Designing a minibinder against a hemerythrin-like domain

The starting design is a 92-residue minibinder that lays three helices against a largely helical target, a hemerythrin-like domain-containing protein from Bacteria division WOR-3. All structures here are predicted, and every change in binding is a computational model's judgment of those interfaces, not a measurement.

The target, possibly one domain of the full protein: MGRSSKQVQELIDHLHSEHNELQQALAGVRPRSFRAGEGPARLRRVRELLRRHISRERERLYPPLEAAARENAELADRLRLLGDDLRIVSDLAEEFVNKYTAKETAESLALGNARLIEFATDHGALLTILRIRLRREEEQLFPLYSALIRN

The starting binder: DEDRREYRKEIAEEVERYWRKKFKSKRFKQIISNYYEDPPEDHDDDPDPDDDDDDPETRKAVRERRKKQIEEDIEFFLDQVMDFLEEIIEDD

Predicted complex (target, then binder):
């Protein structure tokens, strides 16, 4: 039987690894990705990584936190805010991927020019929003989980 | 060099306009309000000046830290857009 502290650290380390992989995958969608016909596939991988990360948090982090929140209103409020924010970030990411995996749009990006400025702006905005969300997970969500299990 | 500076200036203005538009979006405002809101004010309760949570210097420090972080995130946004567009220029 592994110790609770070791299991917590292994999960947190894995979640940090997912954060890094997700950010790198999104940043790795470059102008040349679309010229090579790889843009949509790279965007779909970003979506896959995000969905997988959200599912892991839902399956591994949230159940014990939600159980504790039944007797702790402050914790319940914090979890609600974290969940509302995640839904919005997830929806923005899905919209971005849908927009730029559409065949006509991806073909326009492969040809270059005006759509690339629009993409660059949307892409940079999503990178920034994701950075903000993932930083909040590392600074607030993960410590809440670690503190709960230590008790 | 001057052409490159003017291009960066035009892109910075477009990024700032885009960011301001995103701040007006209800969805984006909700994300930002969760991270960048000022500390809550004590309105109808009698604040205790000795309470560390109500300390004006502590509240000022929190606001200044949040302001700095917002500025850093905006700069990150600009850097990401410029990095992407510079690759387009080099590829041309």
């Amino acid at each position: 039987m592994g110790r609770s502290s070791k299991q917590v650290q292994e999960l947190i380390d894995h979640l940090h690894s997912e954060h890094n992989e997700l950010q790198q995958a999104l940043a790795g969608v470059r102008p040349r990705s679309f010229r090579a016909g790889e843009g949509p596939a790279r965007l779909r991988r970003v979506r896959e990584l995000l969905r997988r990360h959200i599912s892991r948090e839902r399956e591994r982090l949230y159940p014990p936190l939600e159980a504790a929140a039944r007797e702790n209103a402050e914790l319940a409020d914090r979890l609600r805010l974290l969940g509302d924010d995640l839904r919005i970030v997830s929806d923005l990411a899905e919209e971005f991927v849908n927009k730029y995996t559409a065949k006509e749009t991806a073909e326009s990006l492969a040809l270059g020019n005006a759509r690339l400025i629009e993409f660059a702006t949307d892409h940079g905005a999503l990178l920034t929003i994701l950075r903000i969300r993932l930083r909040r997970e590392e600074e607030q969500l993960f410590p809440l989980y670690s503190a709960l299990i230590r008790n | 060099d001057e052409d490159r500076r003017e291009y960066r200036k035009e892109i910075a203005e477009e990024v700032e306009r885009y960011w301001r538009k995103k701040f007006k979006s209800k969805r984006f405002k909700q994300i930002i309000s969760n991270y960048y809101e000022d500390p809550p004010e004590d309105h109808d309760d009698d604040p205790d000046p000795d309470d560390d949570d109500d300390d004006p210097e502590t509240r000022k420090a929190v606001r200044e830290r949040r302001k700095k972080q917002i500025e850093e995130d905006i700069e990150f946004f600009l850097d990401q857009v410029m990095d992407f567009l510079e690759e387009i220029i080099e590829d041309d």

Binder helix 1 sits near target T121, A125 and T128, while helix 2 covers target I88, V89, I129 and I132. Helix 3 stretches from target R135 to R30 and P31. Each design mutates the incumbent, the best binder so far, and is compared with it. Mutations always refer to the binder.

1. What does Y35->R/F76->M do, given that Y35 rests on target I132 and R136, and F76 on target L127, T128 and R131? Predicted affinity falls, and the start remains the incumbent. R35 only grazes target R136, M76 meets target T128 and I132, and binder Y36 loses its hydrogen bond to target R135. Arginine may be unwelcome beside the target's own arginines, though either mutation could be responsible.

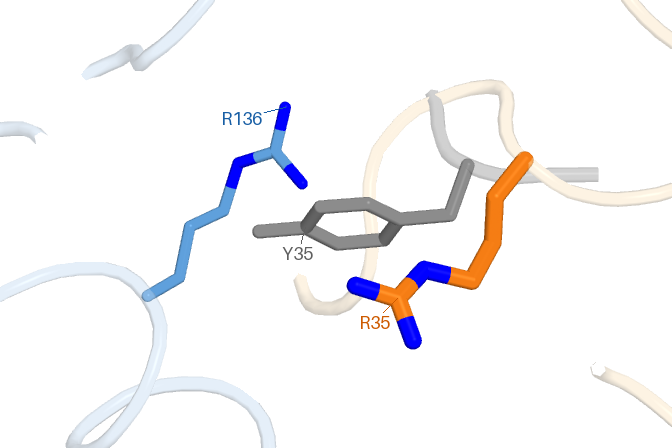
Y35->R near target R136, with the old binder laid onto the new pose, the old side chain gray, the new one orange and the target residue blue. The close-ups each come from a single predicted structure, whose polar contacts are dashed; some don't hold up in repeat predictions, and the text doesn't count them.

2. Binder F77 lies across target T121, G124, A125 and T128, beside the patch F76 covers, so how does F76->L/F77->L fare? It is inferior by the score and is dropped. L76 has no lasting contact, and L77 reaches only target G124. Leucine is still hydrophobic, but the smaller pair seems to give up surface without enough in return.

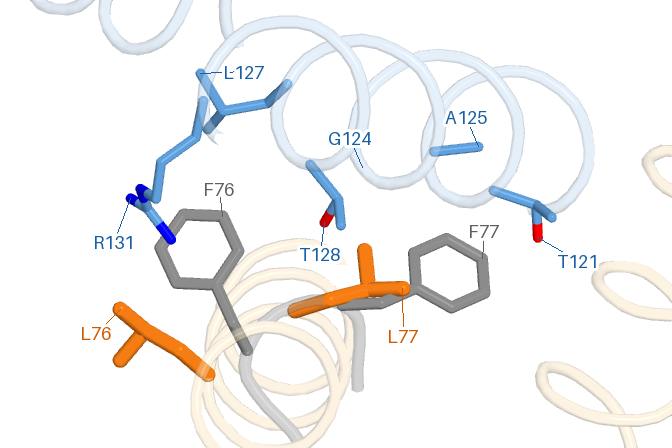
F76->L/F77->L beside target T121, G124, A125, L127, T128 and R131.

3. What about F76->Y/Q80->N, where both old residues touch target L127 and F76 also meets T128 and R131? The pair is predicted to be harmless but no improvement, so the incumbent stands. Both replacements keep those partners, although binder Y36 loses contacts. Retaining a ring and an amide plausibly preserves the local fit.

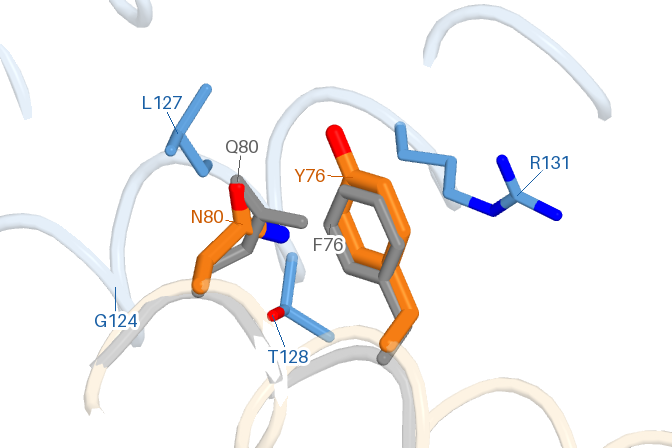
F76->Y/Q80->N beside target G124, L127, T128 and R131.

4. Binder Q30 leans on target I88, and the binder's own I88 on target P31 and L116, so what follows from Q30->K/I88->V? The result is a predicted gain, and this design becomes the incumbent. K30 forms a salt bridge with target D84, V88 keeps the same partners, and binder F23 picks up target A125. The charge pair is a likely contributor, but it is not tested alone.

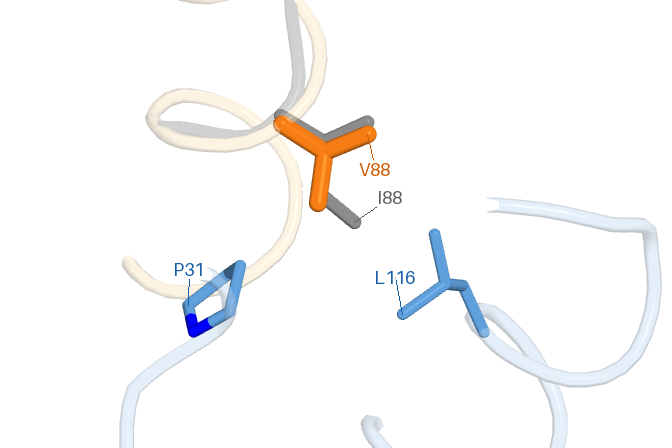
Binder I88->V with target P31 and L116.

5. How does F23->L/R27->L/F84->M do, when F23 contacts target A125 and I129, R27 skims target I88, D91 and E95, and F84 sits among target R30, P31, L116, F119 and A120? It is expected to hurt and is set aside. L27 settles on target I88 and M84 keeps most of the ring's neighbors, but L23 finds no stable partner. Lost aromatic packing may be the cost.

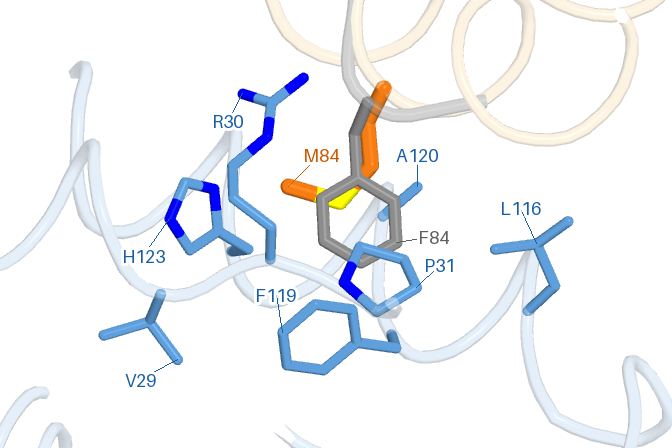
F84->M among target R30, P31, L116, F119, A120 and H123.

6. What happens with F76->Q/F77->Q, which replaces the rings covering the target helix from T121 to R131? Predicted affinity rises, and both glutamines join the incumbent. The binder shifts: Q76 just brushes target R131, Q77 meets target L127, and binder V15 and W19 move onto target T121, with W19 also reaching G124. The benefit may come from this reseating of helix 1 more than from the glutamines' own contacts.

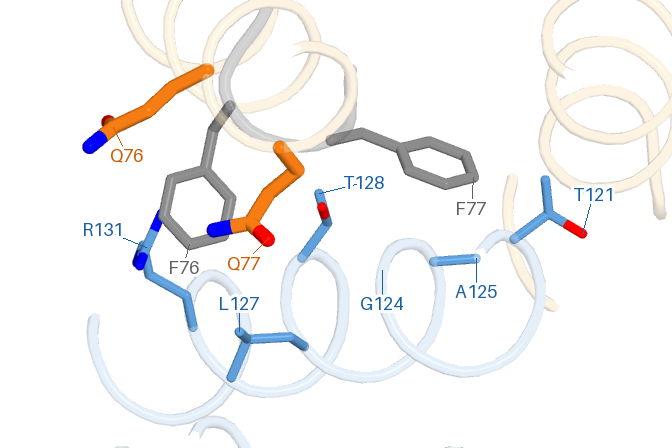
F76->Q/F77->Q along target T121, G124, A125, L127, T128 and R131.

7. With binder E14 against target I117, and Y18 against target I117 and T121, what comes of E14->S/Y18->F? A large predicted loss leaves the incumbent in place. S14 makes only glancing contact, F18 lies on target T121 and A125, and binder V15 and W19 let go of T121. Helix 1 appears to lose its seating near target I117, through either mutation or both.

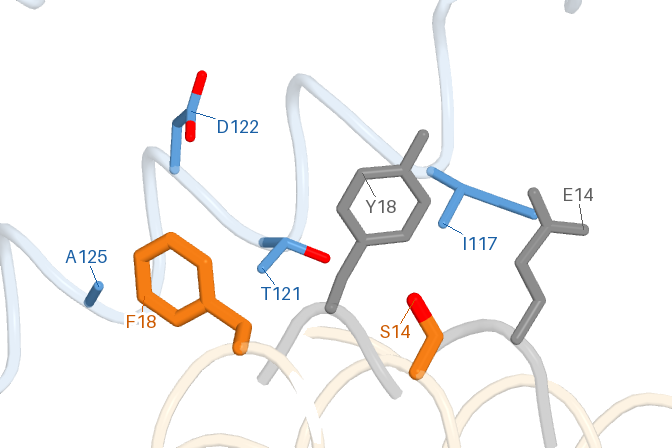
E14->S/Y18->F with target I117, T121, D122 and A125.

8. Binder Y35 now lies against target I132, R135 and R136 and hydrogen-bonds to E139, while F84 touches target R30, P31, F119, A120 and H123, so what does Y35->K/F84->Y bring? The design is far inferior by the score and is discarded. K35 contacts target L81 instead, and Y84 retains only target R30 and P31. Lysine may be repelled by the arginines, and the added hydroxyl may fit poorly in a mostly nonpolar site.

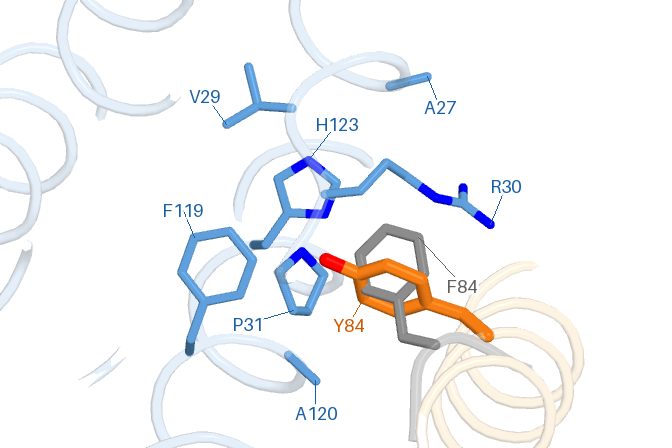
F84->Y among target R30, P31, F119, A120 and H123.

9. What is the effect of F23->Y/Q77->Y, with F23 on target A125 and T128, and Q77 on target L127? Predicted affinity falls sharply, and neither tyrosine is kept. Y23 has no consistent contact, while Y77 occupies target G124 and A125 and binder W19 loses target T121 and G124. In this pose, a ring at 77 may compete with the tryptophan for the same surface.

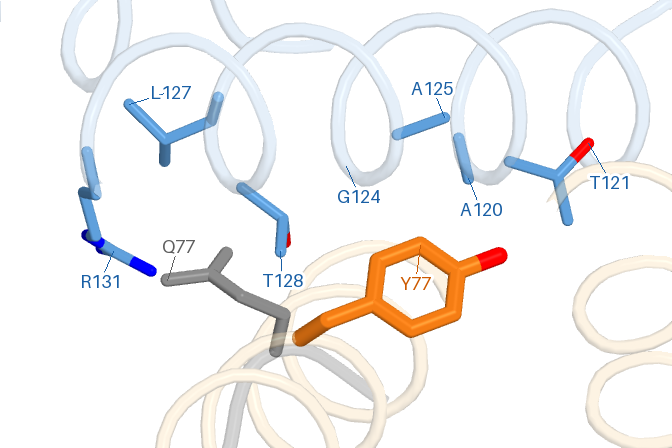
Q77->Y beside target T121, G124, A125, L127 and T128.

10. How does Y18->R/N34->E/D44->E compare, when Y18 touches target I117 and T121, N34 grazes target D85 and R136, and loop residue D44 has no regular partner? It is superior by the score and becomes the incumbent. R18 keeps the tyrosine's contacts, E34 forms a salt bridge with target R136 despite the like charge of nearby D85, and E44 stays free. Binder K30 also pairs with target D85, and Q77 hydrogen-bonds to target R131. These polar links probably contribute, though no mutation is isolated.

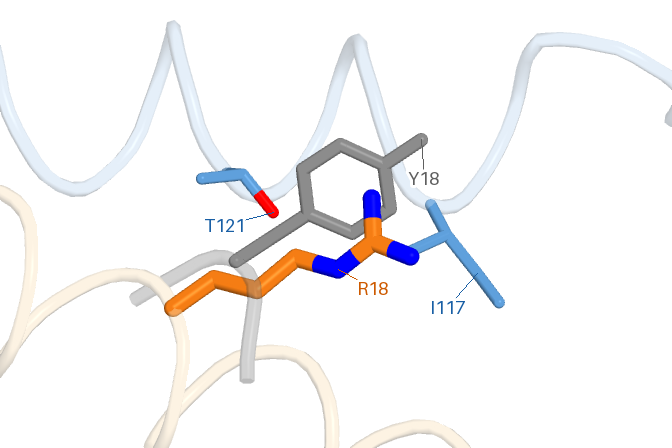
Y18->R against target I117 and T121.

11. Binder F23 rests on target A125 and T128, and R27 lies along target I88 and L92 while pairing with E95, so where does F23->Q/R27->M lead? It is predicted to be very harmful, and the incumbent stays. The binder cannot be placed reliably, so there are no new contacts to interpret. Removing a ring and a salt bridge together may undermine both helices.

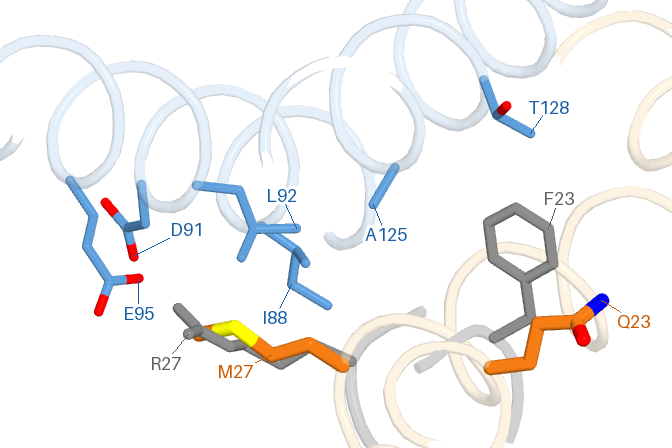
F23->Q/R27->M with target I88, D91, L92, E95, A125 and T128.

12. What about D38->A/Q76->F, where D38 has no persistent contact and Q76 only skims target R131? The predicted loss is large, so both are left behind. A38 brushes target Q140, and F76 makes the same marginal contact as glutamine. Binder D73 gains a salt bridge to target R131, but Q77 loses its hydrogen bond there, and K30 parts from target D85. The restored ring apparently cannot recover its original seat.

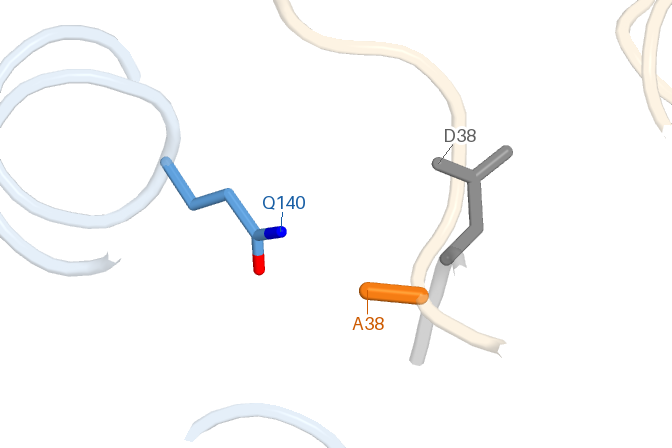
D38->A near target Q140.

13. With E34 paired to target R136, P40 grazing target L81, and Q77 engaging target L127 and R131, how does E34->L/P40->E/Q77->T turn out? It is expected to hurt and is not carried forward. L34 lies against target D85, E40 has no steady partner, and T77 touches target G124 while keeping the hydrogen bond to R131. The salt bridges from binder positions 30 and 34 disappear, a plausible cause.

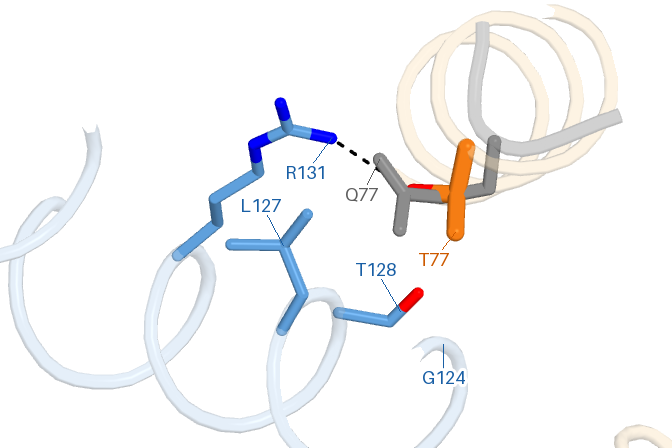
Q77->T beside target G124, L127, T128 and R131.

14. What does V15->R/R66->H do, given that V15 nestles against target I117 and A120, and R66 forms a salt bridge with target E139? Predicted affinity falls steeply, and the incumbent holds. No dependable binding arrangement emerges, so any explanation is tentative. Arginine may be too bulky and charged for the valine's site, and the shorter, mostly neutral histidine would struggle to keep the bridge.

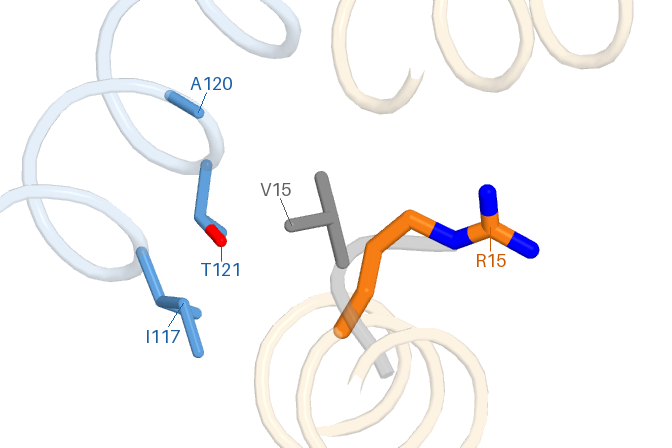
V15->R with target I117, A120 and T121.

15. How does R65->K/V81->M fare, when R65 has no regular target partner and V81 only just reaches target A120? It is far inferior by the score and is not adopted. K65 stays free, M81 still only brushes A120, and binder D91 gains a salt bridge to target R35. The contacts do not explain this result.

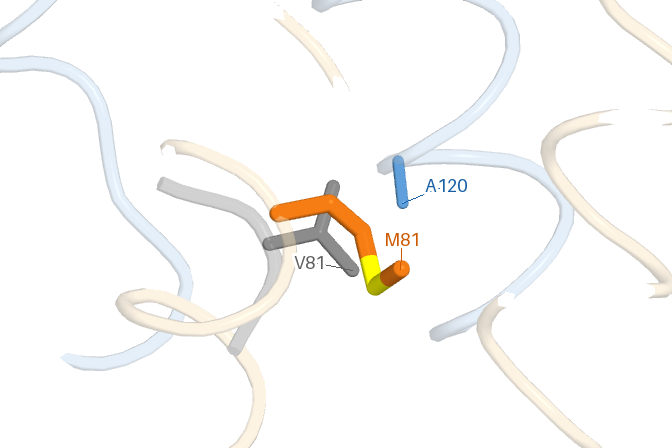
V81->M near target A120.

The best overall is design 10, which carries Y18->R/Q30->K/N34->E/D44->E/F76->Q/F77->Q/I88->V. It shows a large predicted gain over the start, and its interface is modelled with confidence.

Its sequence: DEDRREYRKEIAEEVERRWRKKFKSKRFKKIISEYYEDPPEDHEDDPDPDDDDDDPETRKAVRERRKKQIEEDIEQQLDQVMDFLEEVIEDD

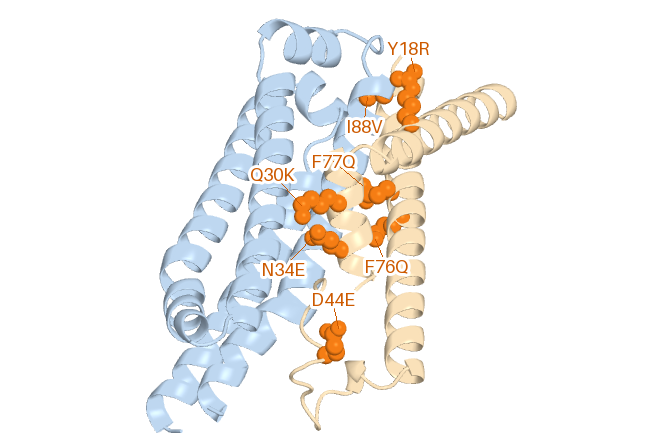
The final complex, with the target pale blue, the binder pale orange and side chains that differ from the start as orange spheres.

For this target, the predictions favor hydrophobic contacts bordered by matched charges. On binder helix 1, that means a compact nonpolar residue at 15 against target I117 and A120, and rings at 19 and 23 over target G124, A125 and T128, whose small size leaves room for them. Tyrosine or arginine can serve at 18. On helix 2, binder F28, I31 and I32 cover the nonpolar patch around target I129, while Y35 combines packing with a hydrogen bond to target E139. On helix 3, phenylalanine at 84 fits between target P31 and F119.

Around these, the favored design pairs binder K22, R27, K30 and R66 with target D122, E95, D85 and E139, respectively, and sets binder E34, D73 and E87 against target arginines. Glutamines at 76 and 77 are preferred together, possibly because they let helix 1 settle.

The predictions argue against replacing binder F23, Y35 or F84, putting a bulky charge at 15, breaking the helix 2 salt bridges, or returning rings to 76 or 77 once the pose has shifted. Every design changes several residues at once, so each of these preferences remains an inference.